# Side-chain replacements in a minibinder against a Roadblock/LAMTOR2 domain

The binder covered an exposed β-strand edge, the helix beside it and the loop joining them on a Roadblock/LAMTOR2 domain-containing protein from Myxococcia. All structures and binding effects described here came from computation, with none measured.

Target sequence: MDFRDHLQKIAEGVDGTLFATLMGYDGVAVAEFQADTNGEAQIDVPSLLVEYSAVLAQITRNASPDAGKLEELSMKSERLTTIIRPVSQEYFLALALRPEANAGKGRYLLRINAPKIQQDLH

Starting binder, 94 residues: SKIRMFVRFNNDDDDDYRIIIEAEKEDDEIYVAIEIKDKKKGESSIYVFTYRKDKDGKKIVKIDEVTVEWKGKPIKVKDLEKLAEEVVKFLINN

Predicted structure:
Amino acid sequence: MDFRDHLQKIAEGVDGTLFATLMGYDGVAVAEFQADTNGEAQIDVPSLLVEYSAVLAQITRNASPDAGKLEELSMKSERLTTIIRPVSQEYFLALALRPEANAGKGRYLLRINAPKIQQDLH
Amino acid sequence: SKIRMFVRFNNDDDDDYRIIIEAEKEDDEIYVAIEIKDKKKGESSIYVFTYRKDKDGKKIVKIDEVTVEWKGKPIKVKDLEKLAEEVVKFLINN
């Protein structure tokens, strides 16, 4: 059971990864991996993801029971791409990438690794 | 500047549909497109909501709504605007 190893493998699979985490909707990270960025594009991604966790809980809880379960969320700006995939009712995976990175590959890696991480949460 | 957001929900209960949300914030306008896709019948509808800050700059108000239907009627109309508003809150808090 090594969540950091899963996160590191995901991060290494996408050139331009800045940060990967397994985080609770309460904003507490279970594990994280920070890539070497050579000082470039210093956004405080961990703090941003904590802010995201509260809003994600709001979207899931208040949006509509009829919408079903959140499967994926991503944000893309000029400075950052963030991809989020829930793995359970309590936790989600997040991957932060440079804007020029291959977001499709990031989405794929989160999708194939989410069941593996969910198994280890039990 | 421009921020784009993508959200996907999956409903496997009695309704068996998927909701796909694409949203874009550009300057003071926010577009939220919600597609409801019936996974069995292939029917879908797309709701596009447009929001902007009011004249006082203190709150975001809806200024337009367009619906495009594909092969049928919307699976669920109730609470779609509430869902769009939650997405707007997410974009604004970014």

The binder's first strand paired with the target strand running from Lys69 to Ser77, while its helix lay near target Tyr52, Val55 and Ile59. A script chose the replacements, and each mutant was built on and compared with the incumbent, the best design up to that point.

## Y17L and L91E

With Y17L and L91E, predicted affinity fell, and the complex could not be modelled reliably. Binder Tyr17, in the second strand, had hydrogen-bonded to the backbone of target Asp66, and the helix residue Leu91 had rested against target Met75. Leucine lacks the hydroxyl, and glutamate brings charge to a greasy contact, so either could have contributed.

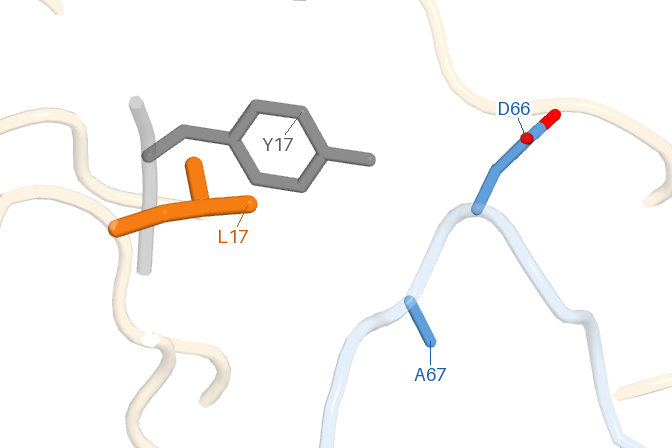
Y17L overlaid on the incumbent's pose, with the old side chain gray, the new one orange and target Asp66 and Ala67 blue. These views use one predicted model apiece and draw its polar contacts as dashes; only those that persist from model to model count as bonds in the text.

## F6Y and N10I

The F6Y and N10I mutant ranked lower and gave no trustworthy binding mode. Both positions were in the binder's first strand, bonded to target Ser74 and Lys69, respectively. Those were backbone hydrogen bonds, which the new residues could also make, so the contacts left the loss unexplained.

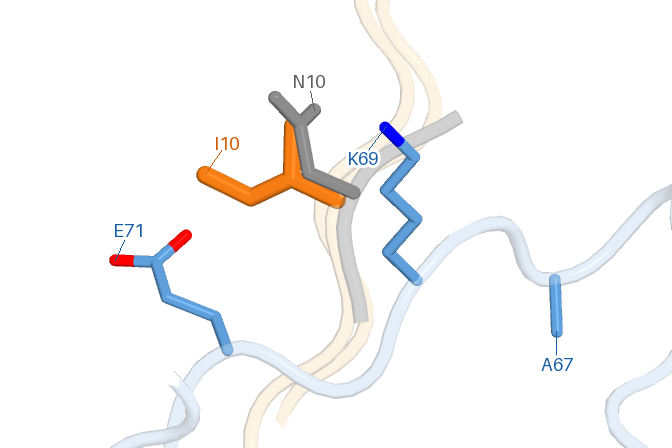
N10I with target Ala67, Lys69 and Glu71.

## I19M

I19M left predicted binding essentially unchanged. From the binder's second strand, methionine touched target Ala67 just as isoleucine had, suggesting that either hydrophobic shape could cover this small side chain.

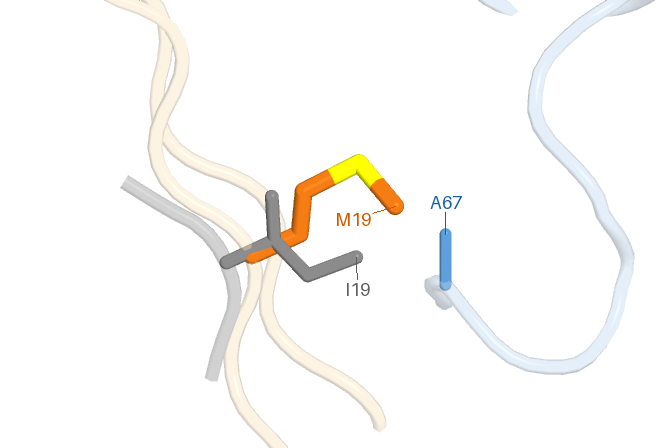
I19M beside target Ala67.

## M5L and N93K

Combining M5L with N93K weakened the modelled interaction and left the pose uncertain. Binder Met5, in the first strand, had lain against target Leu73 and Met75, while Asn93, in the tail, only grazed target Glu51. Leucine preserved hydrophobicity and lysine might have complemented the glutamate, so no cause was evident.

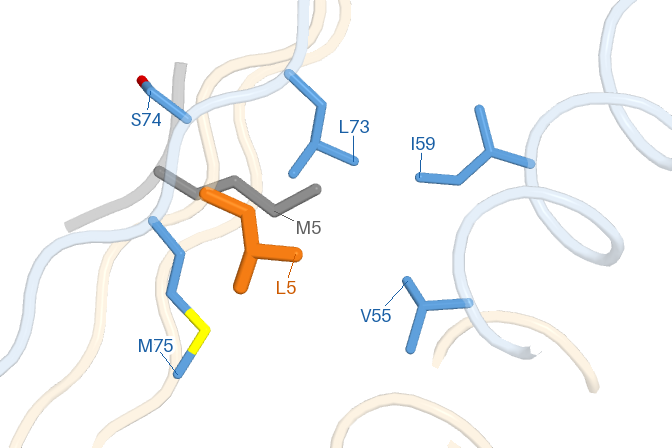
M5L with target Val55, Ile59, Leu73, Ser74 and Met75.

## K76G

The K76G mutant ranked about level with the incumbent. This binder loop position made no lasting target contact as lysine or glycine. Elsewhere, the hydrogen bond from binder Asn94 to target Tyr52 disappeared at no apparent cost.

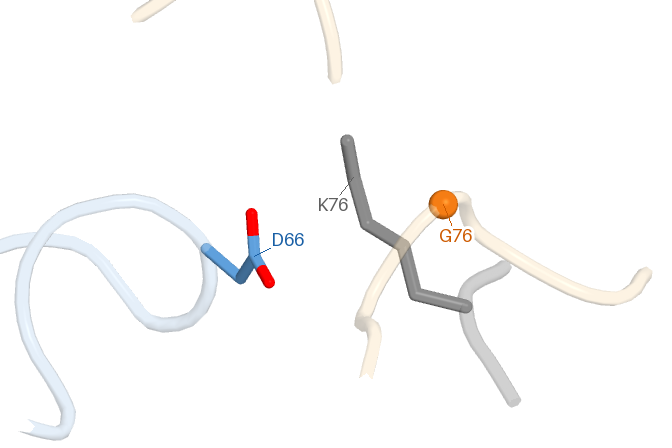
Binder replacement K76G with target Asp66.

## L83K and L91F

Predicted affinity fell sharply with L83K and L91F, and no dependable complex emerged. These leucines of the binder's helix had contacted target Ala63 and Met75, respectively. Lysine may have put charge into a nonpolar contact, or phenylalanine may have crowded the methionine.

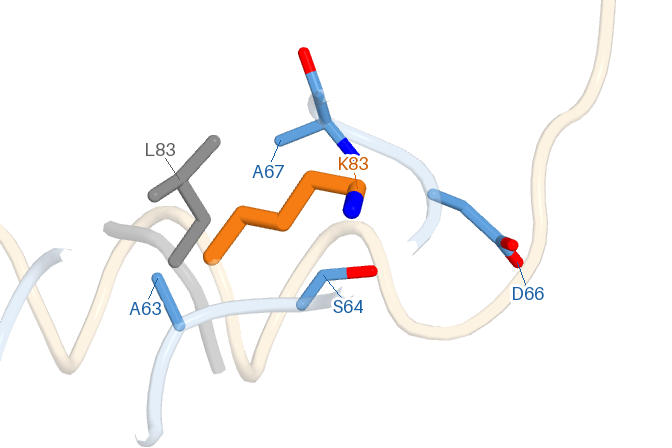
L83K overlaid on the incumbent's pose, with target Ala63, Ser64, Asp66 and Ala67.

## K76N and K82N

Together, K76N and K82N were expected to reduce affinity. Binder position 76 stayed clear of the target. In the binder's helix, Lys82 had leaned on target Asn62 and hydrogen-bonded to its backbone, whereas the shorter asparagine only brushed Gln58 and Asn62. Other contacts went too, including binder Phe9 with target Ile59, so the cost may have been spread across the interface.

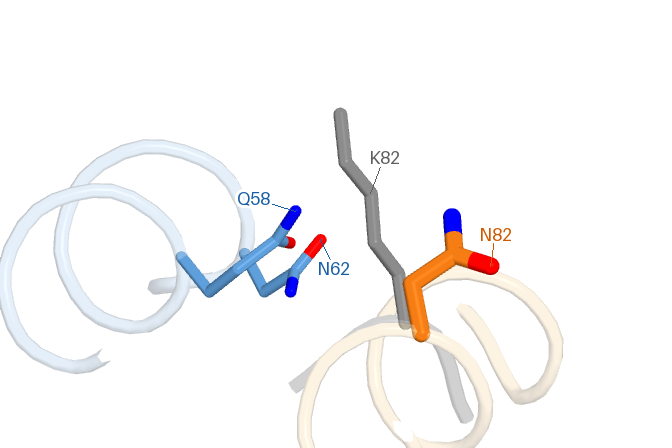
K82N with target Gln58 and Asn62, the earlier binder overlaid on the new pose.

## N10Y and N94K

For N10Y with N94K, predicted binding was greatly reduced and the binder's placement was unreliable. Binder Asn10 had paired with the backbone of target Lys69, and the terminal Asn94 had touched target Met75 and hydrogen-bonded to Tyr52. A bulky ring at the strand edge or a new charge at the tail could have been responsible.

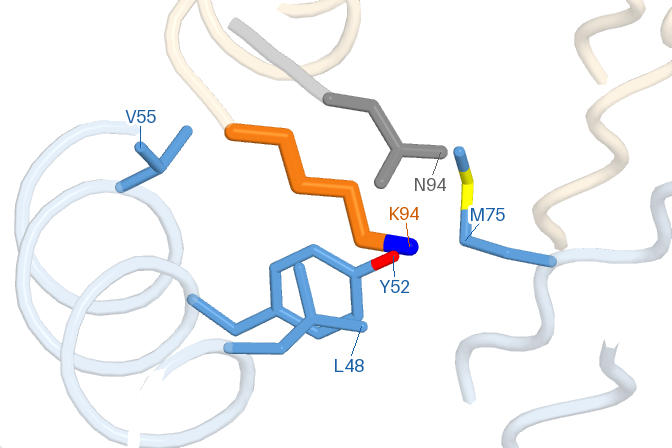
N94K overlaid on the incumbent's pose, with target Leu48, Tyr52, Val55 and Met75.

## F9W and E86K

The F9W and E86K mutant ranked far lower, without a convincing pose. Binder Phe9, in the first strand, had nestled among target Ile59, Ala67, Lys69 and Leu70, while Glu86 in the helix only skimmed the target. Tryptophan was plausibly too large for that pocket, although the charge reversal could also have mattered.

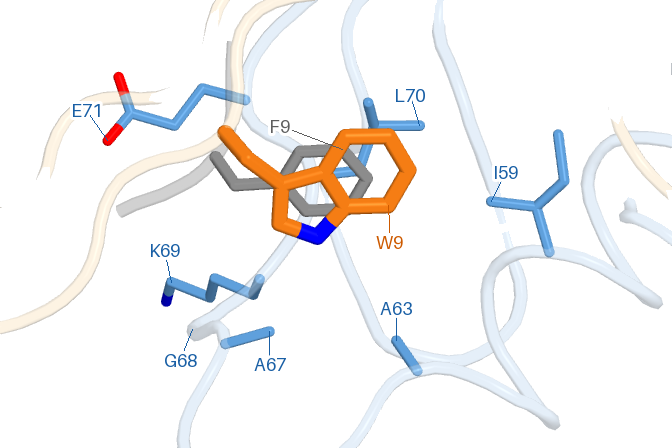
F9W among target Ile59, Ala63, Ala67 and Leu70.

## K76R and K82S

K76R with K82S produced no clear change in predicted affinity. Binder Arg76 stayed off the target, and Ser82 gave up the bond to target Asn62, only grazing Gln58. The binder settled differently, losing some contacts but bringing its Met5 onto target Val55 and its Val7 onto Ile59. The Lys82 hydrogen bond therefore looked dispensable, at least with such compensation.

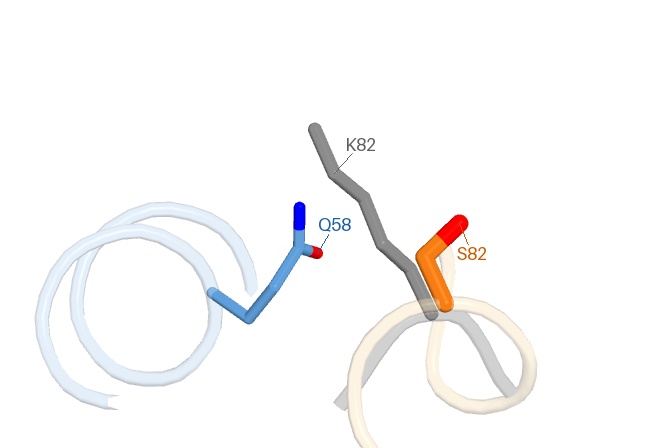
K82S with target Gln58, the earlier binder overlaid on the new pose.

## I75M and F90L

With I75M and F90L, predicted affinity rose, and this mutant became the incumbent. In the binder's helix, Phe90 had reached target Tyr52, Val55, Leu56, Ile59, Leu73 and Met75; leucine kept Tyr52, Val55 and Ile59. The binder's new Met75, in a loop, just reached target Ser64, and its Glu86 gained contact with target Ile59. A smaller residue 90 may have let the helix seat better, but neither replacement was tested alone.

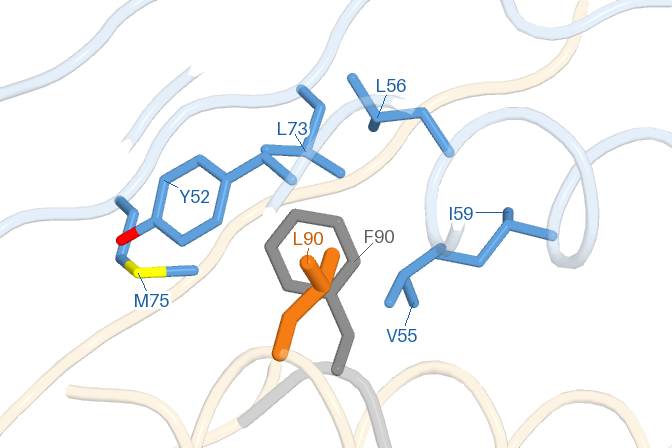
F90L with target Tyr52, Val55, Leu56, Ile59, Leu73 and Met75.

## K82Y

K82Y made the modelled interaction weaker. Binder Lys82 by then only brushed target Asn62, and tyrosine did little more at Gln58. Contacts reshuffled elsewhere, with binder Met5 leaving target Leu73 and Glu86 leaving Ile59 while others formed, so any effect was probably indirect.

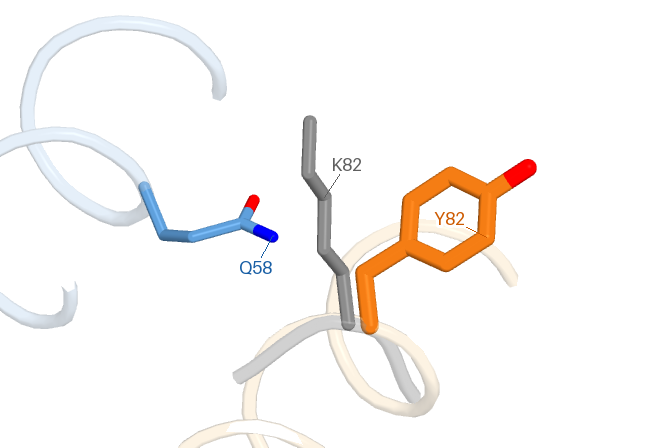
K82Y with target Gln58, the earlier binder overlaid on the new pose.

## N10S and Y17R

Predicted binding was about the same after N10S and Y17R. Binder Ser10 retained the backbone bond to target Lys69 but lost asparagine's contact with Glu71. Arg17 made no persistent contact, giving up tyrosine's bond to target Asp66. That bond seemed unnecessary here, which cast some suspicion on L91E in the first mutant.

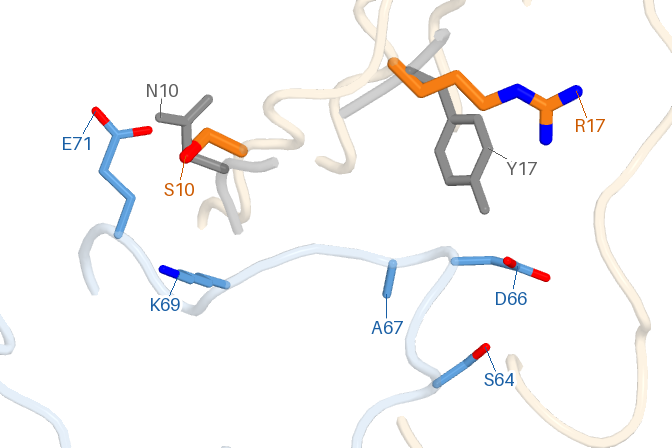
N10S and Y17R with target Asp66, Ala67, Lys69 and Glu71.

## M5L and V7A

The pairing of M5L with V7A was expected to enhance affinity, and both were carried forward. In the binder's first strand, Leu5 still met target Leu73 and Met75, and Ala7 still met Leu73. Binder Phe6 gained target Glu72 and Leu90 gained Leu73, though a few other contacts lapsed. Trimming residue 7 may have allowed a closer fit. M5L had fared worse alongside N93K in the starting design, so its value possibly depended on context.

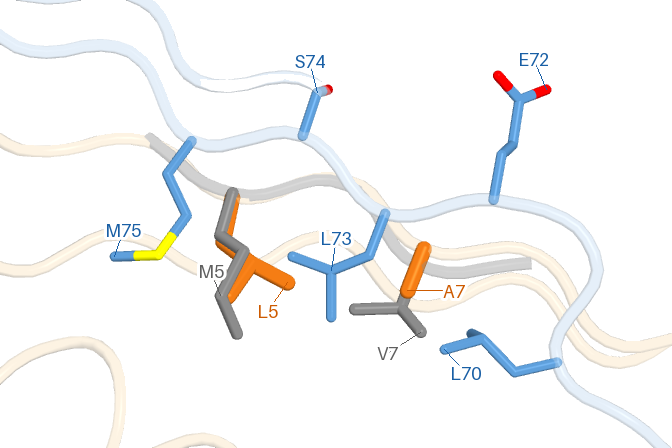
M5L and V7A along target Leu70 to Met75.

## N10V

N10V ranked higher and took over as the incumbent. Like asparagine, binder Val10 bonded to the backbone of target Lys69 and touched Glu71. Binder Ile3, Ile21 and Leu83 gained contacts with target Met75, Ala67 and Asp66, respectively. Binder Ala7 left target Leu73, and Arg8 lost both a salt bridge to target Glu72 and an unfavorable approach to Arg107.

Valine's preference for β-strands may have steadied the pairing. Isoleucine shares that preference, but it was larger and had been tried only with F6Y in the starting design.

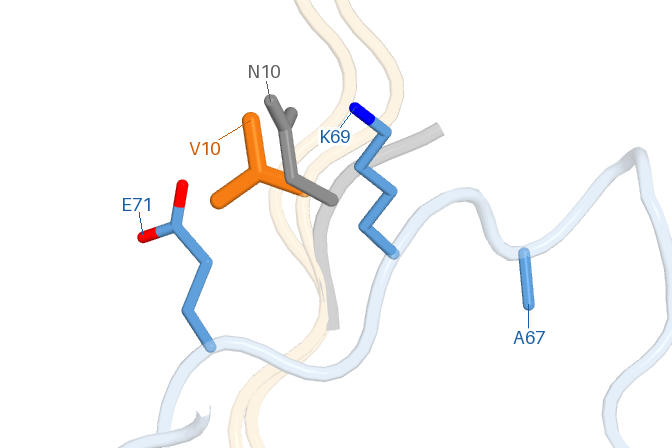
N10V with target Ala67, Lys69 and Glu71.

## R4E and P74I

Predicted affinity dropped steeply with R4E and P74I. Binder Glu4 kept the backbone bond to target Lys76, and loop position 74 remained off the target. Binder Ile3 lost target Met75 and Phe9 lost Ala67, while binder Lys71 gained a salt bridge to target Asp66. These changes hardly explained so large a loss; removing proline may have loosened the binder's loop.

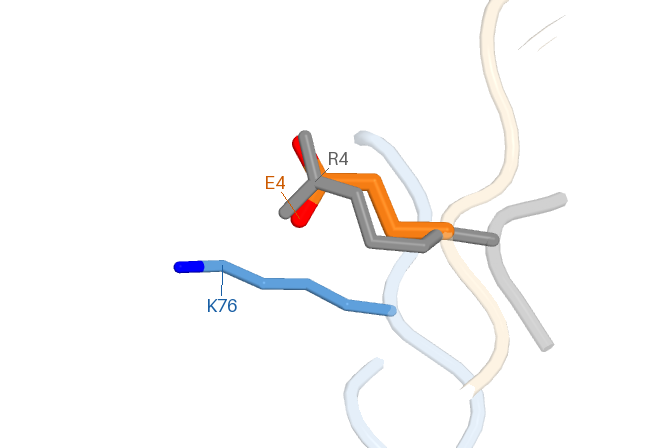
R4E beside target Lys76.

## I3L and F6K

I3L and F6K left the modelled interaction about as strong as before. Near the binder's N terminus, Leu3 kept target Met75 and added Lys76. Binder Lys6 lost the ring's contact with target Glu72 but held the backbone bond to Ser74, suggesting that the main chain mattered most there.

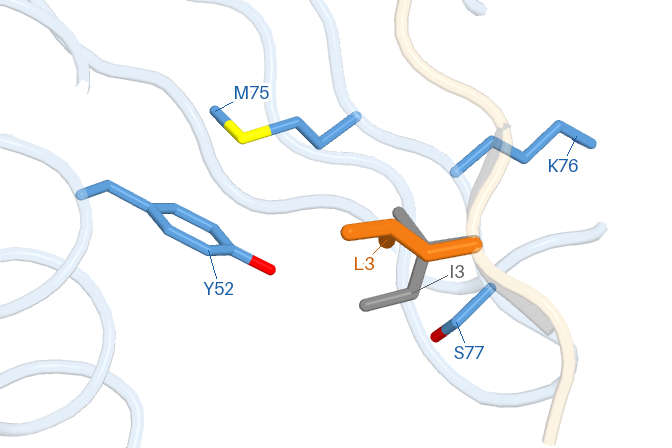
I3L with target Tyr52, Met75, Lys76 and Ser77.

## N11D and I21V

The N11D and I21V mutant ranked far lower. Binder Val21, in the second strand, still touched target Ala67. Asn11, in the first strand, had hydrogen-bonded to the backbone of target Pro65 and Asp66, whereas aspartate kept only the contact with Gly68. A carboxylate cannot donate hydrogen bonds to carbonyls and may repel Asp66, making N11D the likelier cause, though it was not isolated.

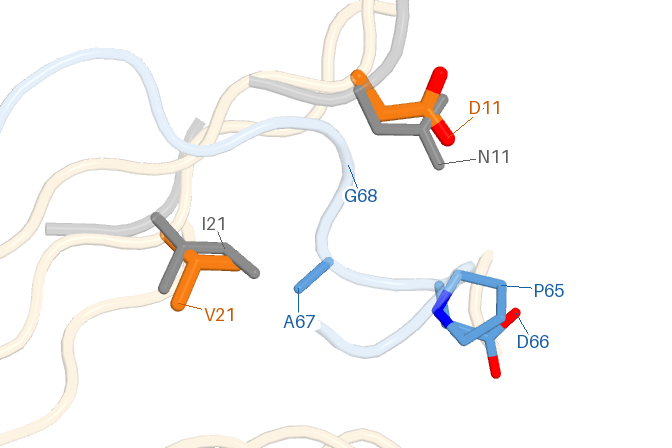
N11D and I21V with target Pro65, Asp66, Ala67 and Gly68.

## F9R

F9R on its own greatly reduced predicted binding, and no credible complex was obtained. It replaced the binder's ring among target Ile59, Ala67, Lys69 and Leu70 with a charged side chain. Together with the tryptophan mutant, this suggested a snug, largely nonpolar pocket.

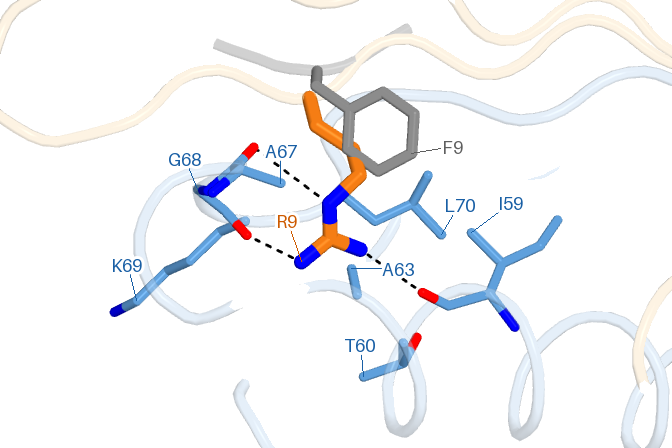
F9R among target Ile59, Ala63, Ala67 and Leu70.

## The final design

The best design overall was the incumbent established by N10V, carrying M5L, V7A, N10V, I75M and F90L. It ranked far higher than the start, and its interface was predicted with confidence.

Final sequence: SKIRLFARFVNDDDDDYRIIIEAEKEDDEIYVAIEIKDKKKGESSIYVFTYRKDKDGKKIVKIDEVTVEWKGKPMKVKDLEKLAEEVVKLLINN

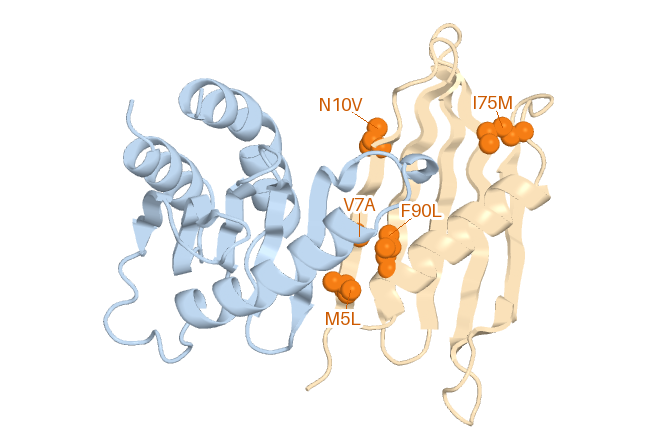
The final complex, with the target pale blue, the binder pale orange and the side chains that differ from the start as orange spheres.

## What this target wanted from a binder

The predictions favored a strand paired with the target's edge, through backbone bonds from binder residues 4, 6, 8 and 10 to target Lys76, Ser74, Glu71/Glu72 and Lys69. Valine suited position 10, while position 6 tolerated lysine. Binder Phe9 had the clearest side-chain role, filling the pocket by target Ile59 and Leu70, and Asn11 supplied a neutral hydrogen-bond donor to the target's loop.

Around these, the models favored modest hydrophobic residues: binder Leu5 against target Leu73 and Met75, with a small Ala7 alongside, and binder Ile21 and Leu83 over target Ala67. Binder Leu90 ended up by target Asn62 and Ala63, so its partners were not fixed.

The predictions argued most directly against arginine at binder position 9 and, less strongly, tyrosine at 82. Tryptophan at 9, aspartate at 11, charge at 83 or 91, and R4E with P74I also looked worth avoiding, although that evidence came only from double mutants.